# Mutating a minibinder against an Escherichia coli ATP-binding protein

The target is an ATP-binding protein from Escherichia coli, or possibly one domain of it.

Target sequence: IINYNNKIKIKYDILSAIVDIVYNLVNNAIKYSLLHPSNVNIEIECIADKTTNKVSIEVRNDCLAVCNYEEKNQELIKYSAPVSSENLRSLMQREGGNTGIARVKSAIRYELNAREEVTLRYLSENNFSATASFRNAKGLIYD

Starting binder sequence: SSSRAARSRTRVQPELVRNPDGEAVAVRYELELEVADGRRHRLELRVVLDDDGRIRSSSLREIGRR

Here is the predicted structure of the unmutated complex.
């Protein structure tokens, strides 16, 4: 019997890690759009580039208008900063939520054994983008 | 020359889930992921709503596979 819910037993299963990444990015898109969940439109784009050996997963969503969204983008730069293993573990244990990006970083770092790159930004006052990228070790991901 | 990048783009629209009395109790999103071998994995993200229409919980499961 295969146990899909045991992360230790599935650390070789790249599909599980991709599912974790997509889930957390989409959940964040819905949660932080400030729209009713039934009104949040989402687009997911995955790019695997053999030349750079890089895989990118982007989740874009509509959202309630954000005045001065370019200023908000400056605050979001912090999510692209390197995070130590100790700090990443602490971020994932926070009460009150807001752990989704930390969980994305953890999935890339520990399940895919790759260096994560995460970028959050508003594309316009009504559109948000979250991108998780990592270098594709041979045989991990092809699209 | 040719492009060496593989690209997959999916639009995901919310779908209301109603109980037999017609009340909205959840929102579902159906995701489809295509992996390198050409297989497609269908996933359901289910967002359960409270009485005010806010998110109570969410869950993810694979559908159409065992």
């Amino acid at each position: 019997i295969i146990n899909y819910n045991n992360k230790i037993k599935i650390k070789y299963d790249i599909l599980s890690a991709i599912v974790d990444i997509v889930y957390n990015l989409v959940n964040n898109a819905i949660k932080y759009s400030l729209l009713h969940p039934s009104n949040v439109n989402i687009e997911i784009e995955c790019i695997a580039d053999k030349t750079t050996n890089k895989v990118s997963i982007e989740v874009r969503n509509d959202c309630l208008a954000v005045c001065n969204y370019e200023e908000k983008n400056q605050e979001l730069i912090k999510y692209s900063a390197p995070v130590s293993s100790e700090n990443l573990r602490s971020l994932m244990q926070r009460e009150g939520g807001n752990t989704g990006i930390a969980r994305v970083k953890s999935a890339i770092r520990y399940e895919l054994n790759a260096r994560e790159e995460v970028t959050l930004r508003y594309l316009s006052e009504n559109n948000f983008s979250a991108t998780a990228s990592f270098r594709n070790a041979k045989g991990l991901i092809y699209d | 020359s040719s492009s060496r990048a593989a690209r997959s783009r999916t639009r995901v629209q919310p779908e209301l889930v109603r109980n037999p009395d017609g009340e909205a109790v959840a929102v579902r999103y159906e995701l489809e992921l295509e992996v390198a071998d050409g297989r497609r994995h269908r996933l359901e993200l289910r967002v359960v709503l409270d009485d005010d229409g806010r998110i109570r919980s969410s869950s993810l499961r694979e559908i159409g596979r065992r």

All structures and binding outcomes here are computed predictions, and none has been checked by experiment.

1. On the binder, arginine in place of Asp21 and phenylalanine in place of Leu31 give predicted binding about equivalent to the starting design's. Leu31 only grazes target Val22 and Ile44, whereas the ring rests against both, but binder Val12 loses Ile44 and binder Arg7 stops packing against target Glu45. Position 21 stays off the interface. The gains and losses may cancel, and the starting design remains the incumbent.

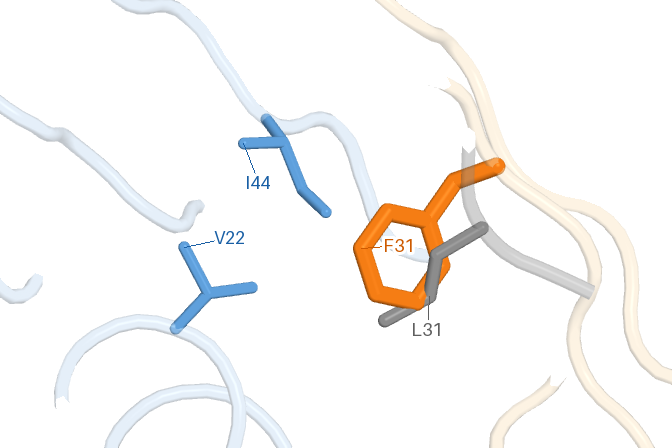
Phenylalanine in place of Leu31 beside target Val22 and Ile44, with the old side chain gray, the new one orange and target residues blue. Here and below, any dashes link polar atoms that lie close in one sampled model; the text counts only contacts that most of the models share.

2. The variant with tyrosine in place of Val35, isoleucine in place of Ser58 and isoleucine in place of Arg66 is predicted to be less able to bind. It cannot be placed reliably on the target, so only the old contacts offer clues. Binder Ser58 hydrogen-bonds to target Tyr23 and Asn27, which an isoleucine side chain cannot do. Binder Val35 brushes target Leu15, where tyrosine may not fit, while Arg66 has no lasting partner.

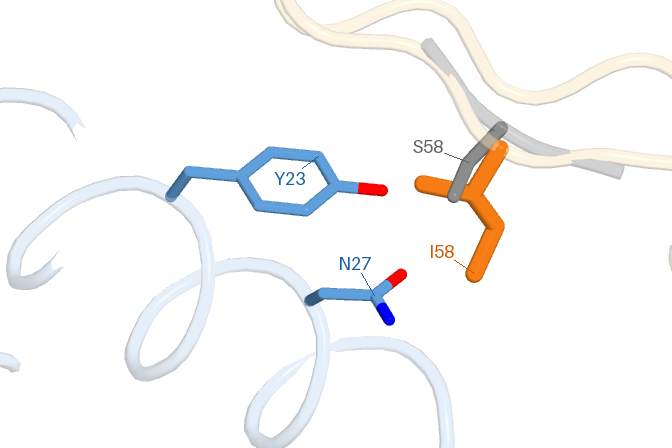
Isoleucine in place of Ser58, overlaid on the earlier pose, with target Tyr23 and Asn27.

3. Histidine in place of Arg9, lysine in place of Leu33 and threonine in place of Glu34 together appear detrimental to predicted binding. Again no dependable pose emerges. Histidine probably cannot sustain the salt bridges from Arg9 to target Glu43 and Glu45, and lysine would bring a charge near the hydrophobic target Val19. Either could be responsible.

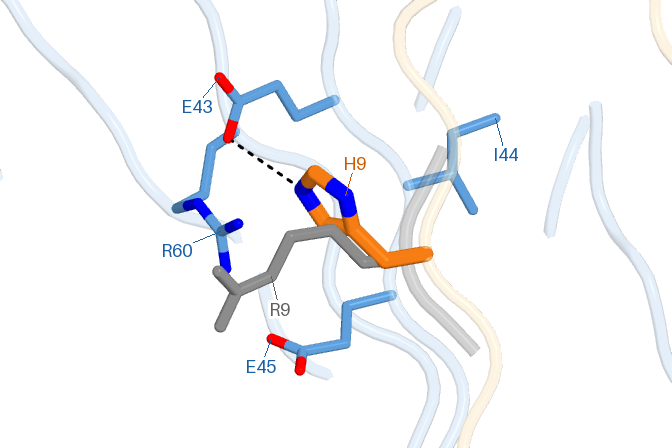
Histidine in place of Arg9, with target Glu43, Ile44, Glu45 and Arg60.

4. Glutamate in place of Gln13, methionine in place of Leu16 and leucine in place of Gly53 make computed binding much the same. Met16 settles against target Ser38, and position 53 trades a backbone hydrogen bond to target His36 for packing against it. Position 13 still only skims target Asn41. These exchanges seem to offer no net benefit, and the incumbent stays.

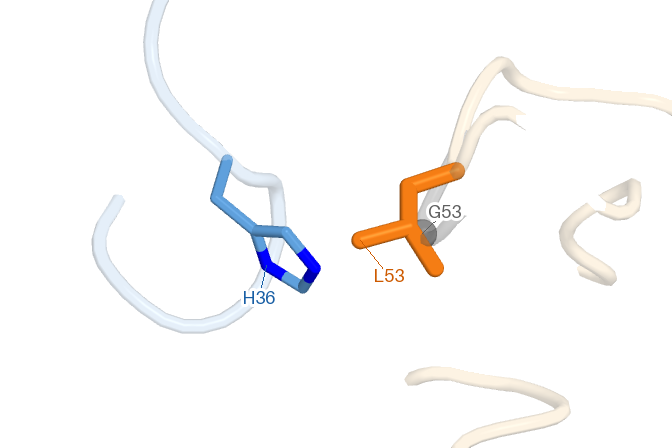
Leucine in place of Gly53, with target His36.

5. Glutamine in place of Thr10 and aspartate in place of Ala36 render the binder far more potent in predicted binding. Ala36 simply lies against target Tyr142. Asp36 keeps that contact and, on the target, hydrogen-bonds to Tyr142 and the Tyr12 backbone, pairs main chains with Ile10 and packs against Lys11. Gln10 preserves the backbone pairing with target Ile44 and adds packing there and on target Asn3. Anchoring the target loop with a short hydrogen-bond acceptor is an attractive explanation, although neither mutation is tested alone. Both pass into the new incumbent.

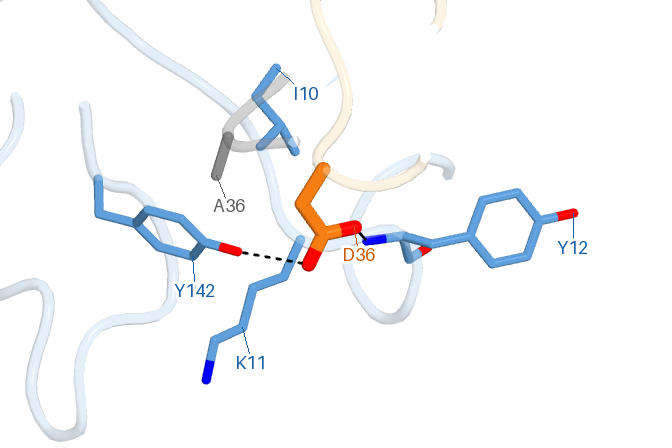
Aspartate in place of Ala36, the old binder overlaid on the new pose, with target Ile10, Lys11, Tyr12 and Tyr142.

6. With tryptophan in place of Val35, the modelled association deteriorates sharply. In the incumbent, this valine nestles against target Tyr12 and Leu15, right beside binder Asp36. The variant has no trustworthy pose, and the likeliest reading is that an indole is too large for the space.

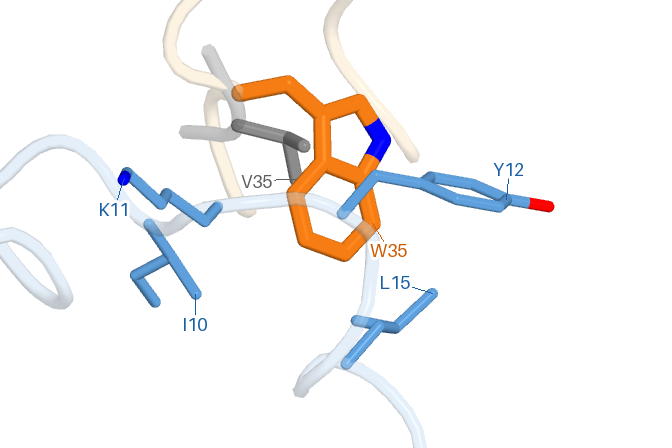
Tryptophan in place of Val35, with target Ile10, Lys11, Tyr12 and Leu15.

7. Against the incumbent, aspartate in place of Glu30, aspartate in place of Ser58 and valine in place of Leu60 give far worse predicted binding. None of the new residues holds a stable contact. The hydrogen bonds from Ser58 to target Tyr23 and Asn27 disappear, as does the packing of Leu60 on that tyrosine. This binder strand seems to let go of the target helix, though the blame cannot be divided among the mutations.

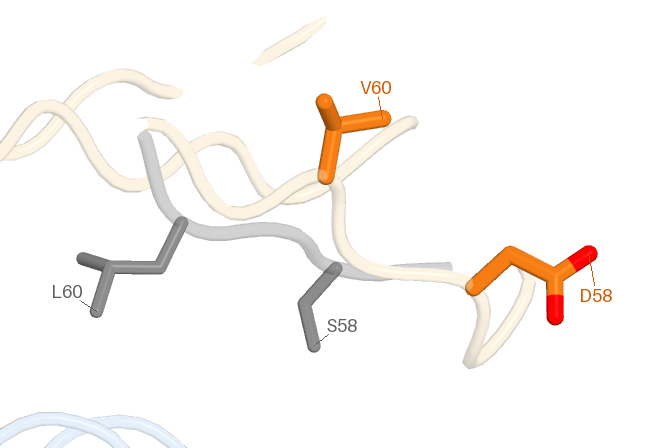
Aspartate in place of Ser58 and valine in place of Leu60, the old binder overlaid on the new pose.

8. Tryptophan in place of Tyr29 is predicted to leave the binder better able to bind. The indole retains the packing on target Ile30 and Ile42 and the hydrogen bond to the target Val40 backbone. It gives up a hydrogen bond to target Pro37 but packs against that proline, and binder Leu45 now reaches target Ile30 too. The broader ring presumably fills this hydrophobic patch better, and the variant becomes the incumbent.

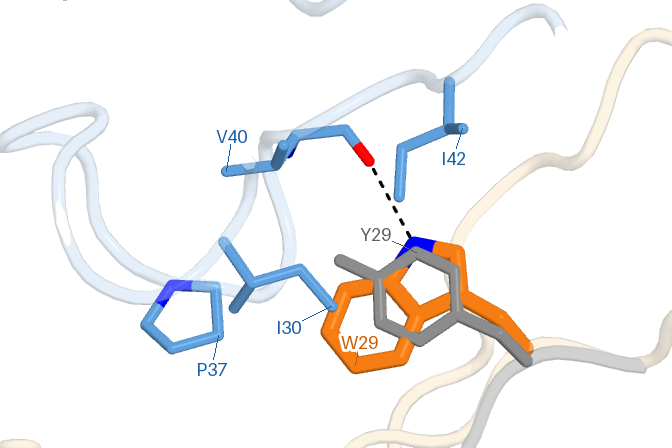
Tryptophan in place of Tyr29, with target Ile30, Pro37, Val40 and Ile42.

9. Tyrosine in place of Leu31, methionine in place of Asp37 and tryptophan in place of Leu45 appear harmful to computed binding. The aromatics extend their reach, Tyr31 to target Val22 and Trp45 to target Asn27. However, position 37 loses target Tyr12, binder Asp36 loses its hydrogen bonds to target Tyr12 and Tyr142, and the binder Ser58 side chain releases target Tyr23. The extra packing apparently does not repay those losses.

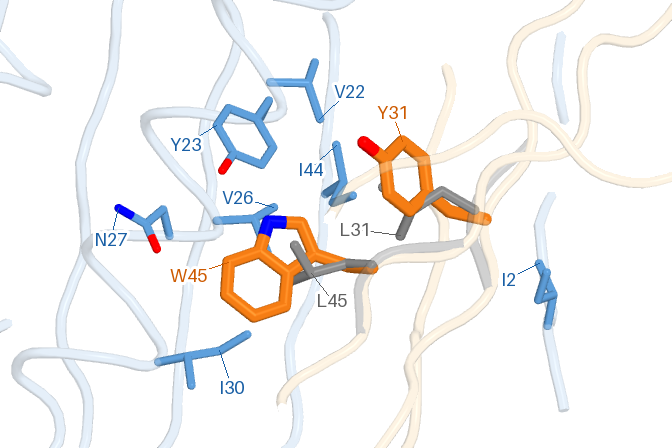
Tryptophan in place of Leu45 and tyrosine in place of Leu31, with target residues including Val22, Tyr23, Asn27 and Ile44.

10. Leucine in place of Trp29, isoleucine in place of Glu34 and methionine in place of Leu60 make predicted binding weaker. Leu29 keeps target Ile30 but loses Pro37, Val40 and Ile42. Ile34 still pairs with the target Ile10 backbone while its packing shifts from target Lys9 to Lys7, and Met60 stays on target Tyr23. Removing the indole is the chief suspect, though it is not isolated here.

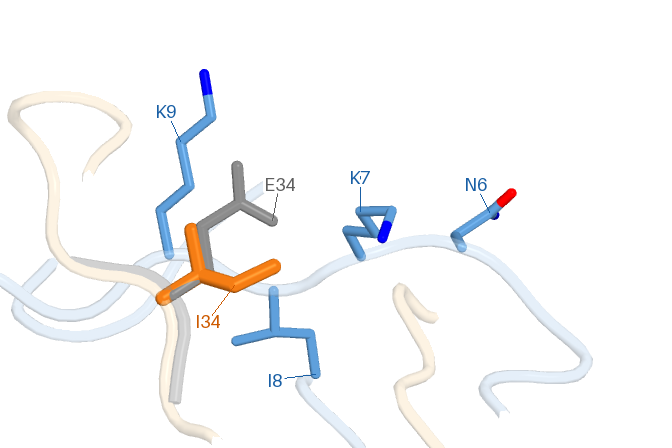
Isoleucine in place of Glu34, with target Asn6, Lys7, Ile8 and Lys9.

11. Lysine in place of Arg11 renders the binder about equally potent in modelled binding. A backbone hydrogen bond to target Ile2 goes, but lysine lies against target Glu43 as arginine does. Either long, positive side chain seems to suit that acidic neighbour, and the incumbent keeps arginine.

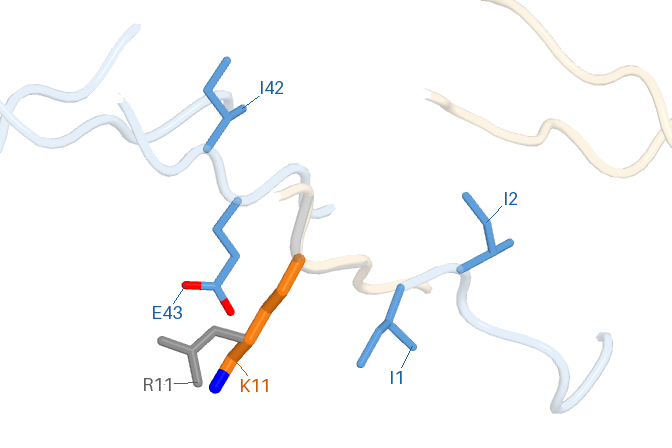
Lysine in place of Arg11, with target Ile1, Ile2, Ile42 and Glu43.

12. With proline in place of Ser3, proline in place of Arg40 and isoleucine in place of Leu60, the predicted association improves. Ile60 holds target Tyr23 and adds Val19 a helical turn away, although binder Leu45 slips off target Ile30. Pro3 hardly meets target Lys50, and Pro40 has no regular target partner. Better packing on the helix may explain the gain, but the prolines could also act through the binder's conformation. All three are carried forward.

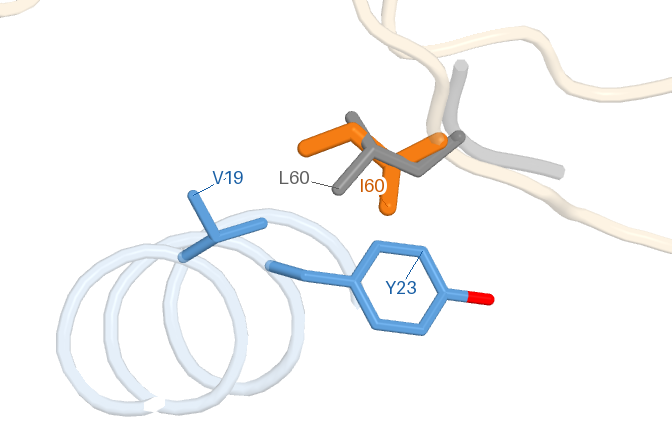
Isoleucine in place of Leu60, with target Val19 and Tyr23.

13. Aspartate in place of Arg7 and glutamate in place of Val35 come out far worse than the incumbent in predicted binding. No convincing pose is found. Arg7 forms a salt bridge with target Glu45 and lies over target Ile47, so aspartate would set acid against acid. Glu35 would push a charge into the hydrophobic contact with target Tyr12 and Leu15. Both are plausible causes.

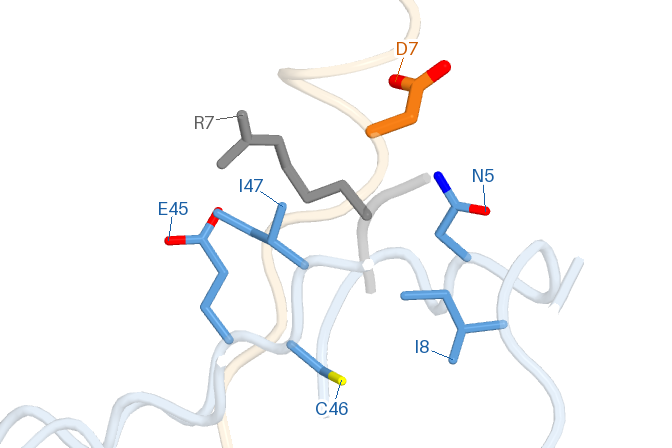
Aspartate in place of Arg7, overlaid on the earlier pose, with target Asn5, Ile8, Glu45, Cys46 and Ile47.

14. Threonine in place of Ser8 and leucine in place of Arg11 are expected to leave the binder less able to bind. Thr8 preserves the backbone pairing with target Cys46 and the packing on target Ile8, and adds target Lys7. Leu11, however, scarcely reaches target Glu43, on which arginine rests, so it looks the more costly mutation.

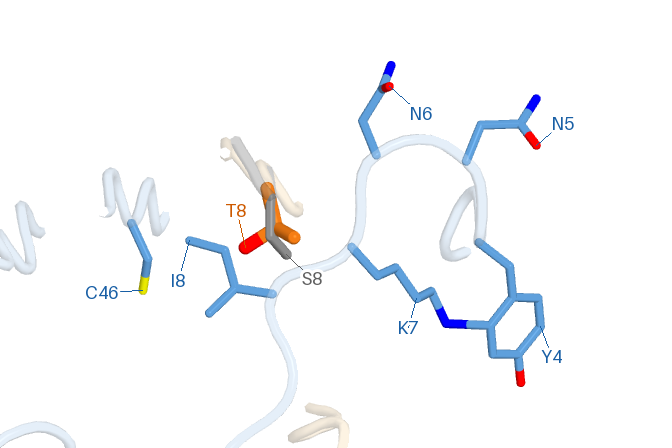
Threonine in place of Ser8, with target residues including Lys7, Ile8 and Cys46.

15. Isoleucine in place of Ser58, now alone, appears detrimental to modelled binding. The backbone hydrogen bond to target Tyr23 survives, but the hydroxyl's bonds to target Tyr23 and Asn27 give way to packing on target Asn27 and Lys31. This polar spot on the helix seems to value hydrogen bonding above hydrophobic bulk.

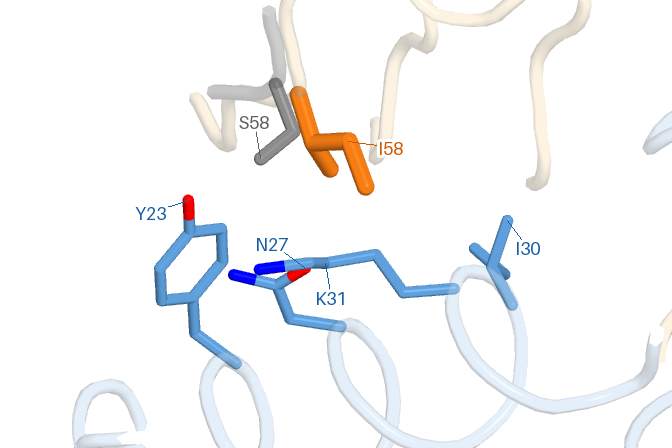
Isoleucine in place of Ser58, with target Tyr23, Asn27, Ile30 and Lys31.

16. Alanine in place of Arg4, threonine in place of Ser8 and leucine in place of Arg11 make computed binding weaker. Ala4 retains the main-chain bond to target Lys50. Thr8 still pairs with target Cys46, though it now packs on target Asn3 and Tyr4 instead of Ile8. Leu11 again falls almost out of touch with target Glu43, and adding the alanine does not rescue the other two mutations.

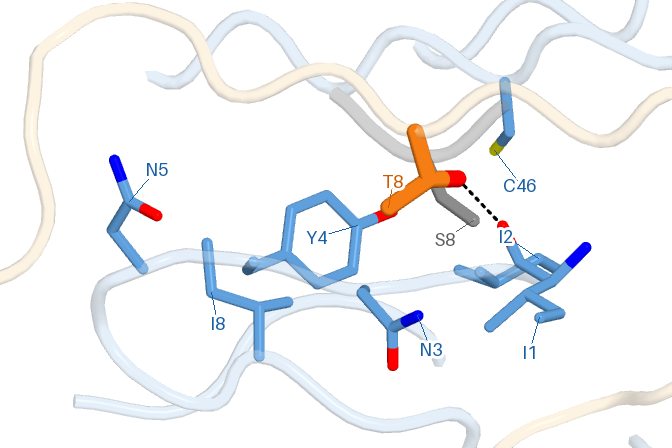
Threonine in place of Ser8, with target residues including Asn3, Tyr4, Ile8 and Cys46.

17. Leucine in place of Arg11, by itself, renders the binder less potent in predicted binding. Packing on target Glu43 dwindles to a glancing contact, and binder Asp36 loses its hydrogen bond to target Tyr142. Since lysine is tolerated, length, positive charge or both probably matter here. This mutation could also account for both Thr8 variants, which leaves the effect of threonine unresolved.

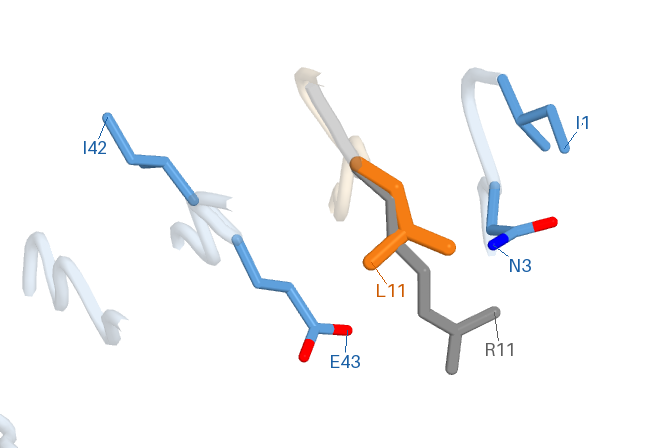
Leucine in place of Arg11, with target Ile1, Asn3, Ile42 and Glu43.

The best design overall is variant 12, which carries Pro3, Gln10, Trp29, Asp36, Pro40 and Ile60. Its interface is modelled with confidence, and its predicted binding is far better than the starting design's.

Final binder sequence: SSPRAARSRQRVQPELVRNPDGEAVAVRWELELEVDDGRPHRLELRVVLDDDGRIRSSSIREIGRR

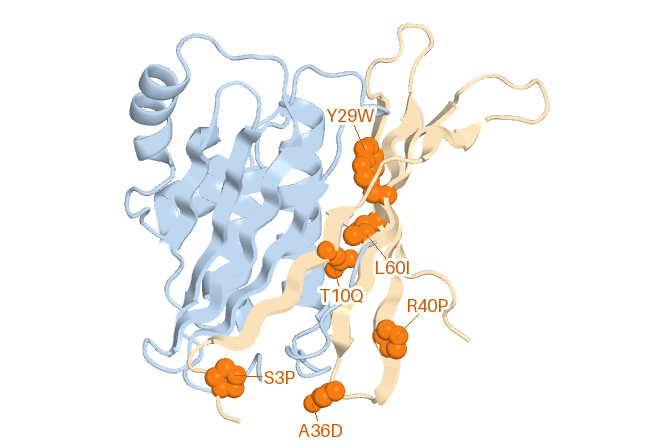
The final complex, with the target pale blue, the binder pale orange and side chains that differ from the start as orange spheres.

The predictions favor a binder whose first strand pairs, through the backbone at positions 6, 8, 10 and 12, with target Ala48, Cys46, Ile44 and Ile42. Between these, positions 7, 9 and 11 suit long, positive side chains facing target Glu43 and Glu45, with the cleanest evidence at 11.

Elsewhere they favor tryptophan at binder position 29, against target Ile30, Pro37 and Ile42, and a compact hydrophobic residue at 35, against target Tyr12 and Leu15. Binder Asp36, favored together with Gln10, hydrogen-bonds to the neighbouring target loops. Along the target helix, the best model uses leucines at binder positions 43 and 45, isoleucine at 60, and serine at 58 to hydrogen-bond with target Tyr23 and Asn27.

The predictions argue most directly against tryptophan at 35, isoleucine at 58 and leucine at 11. Combined mutations also caution against acids at 7, 35 or 58 and smaller side chains at 29 or 60. Added bulk seems a poor bargain when it costs the hydrogen bonds of binder Asp36 or Ser58.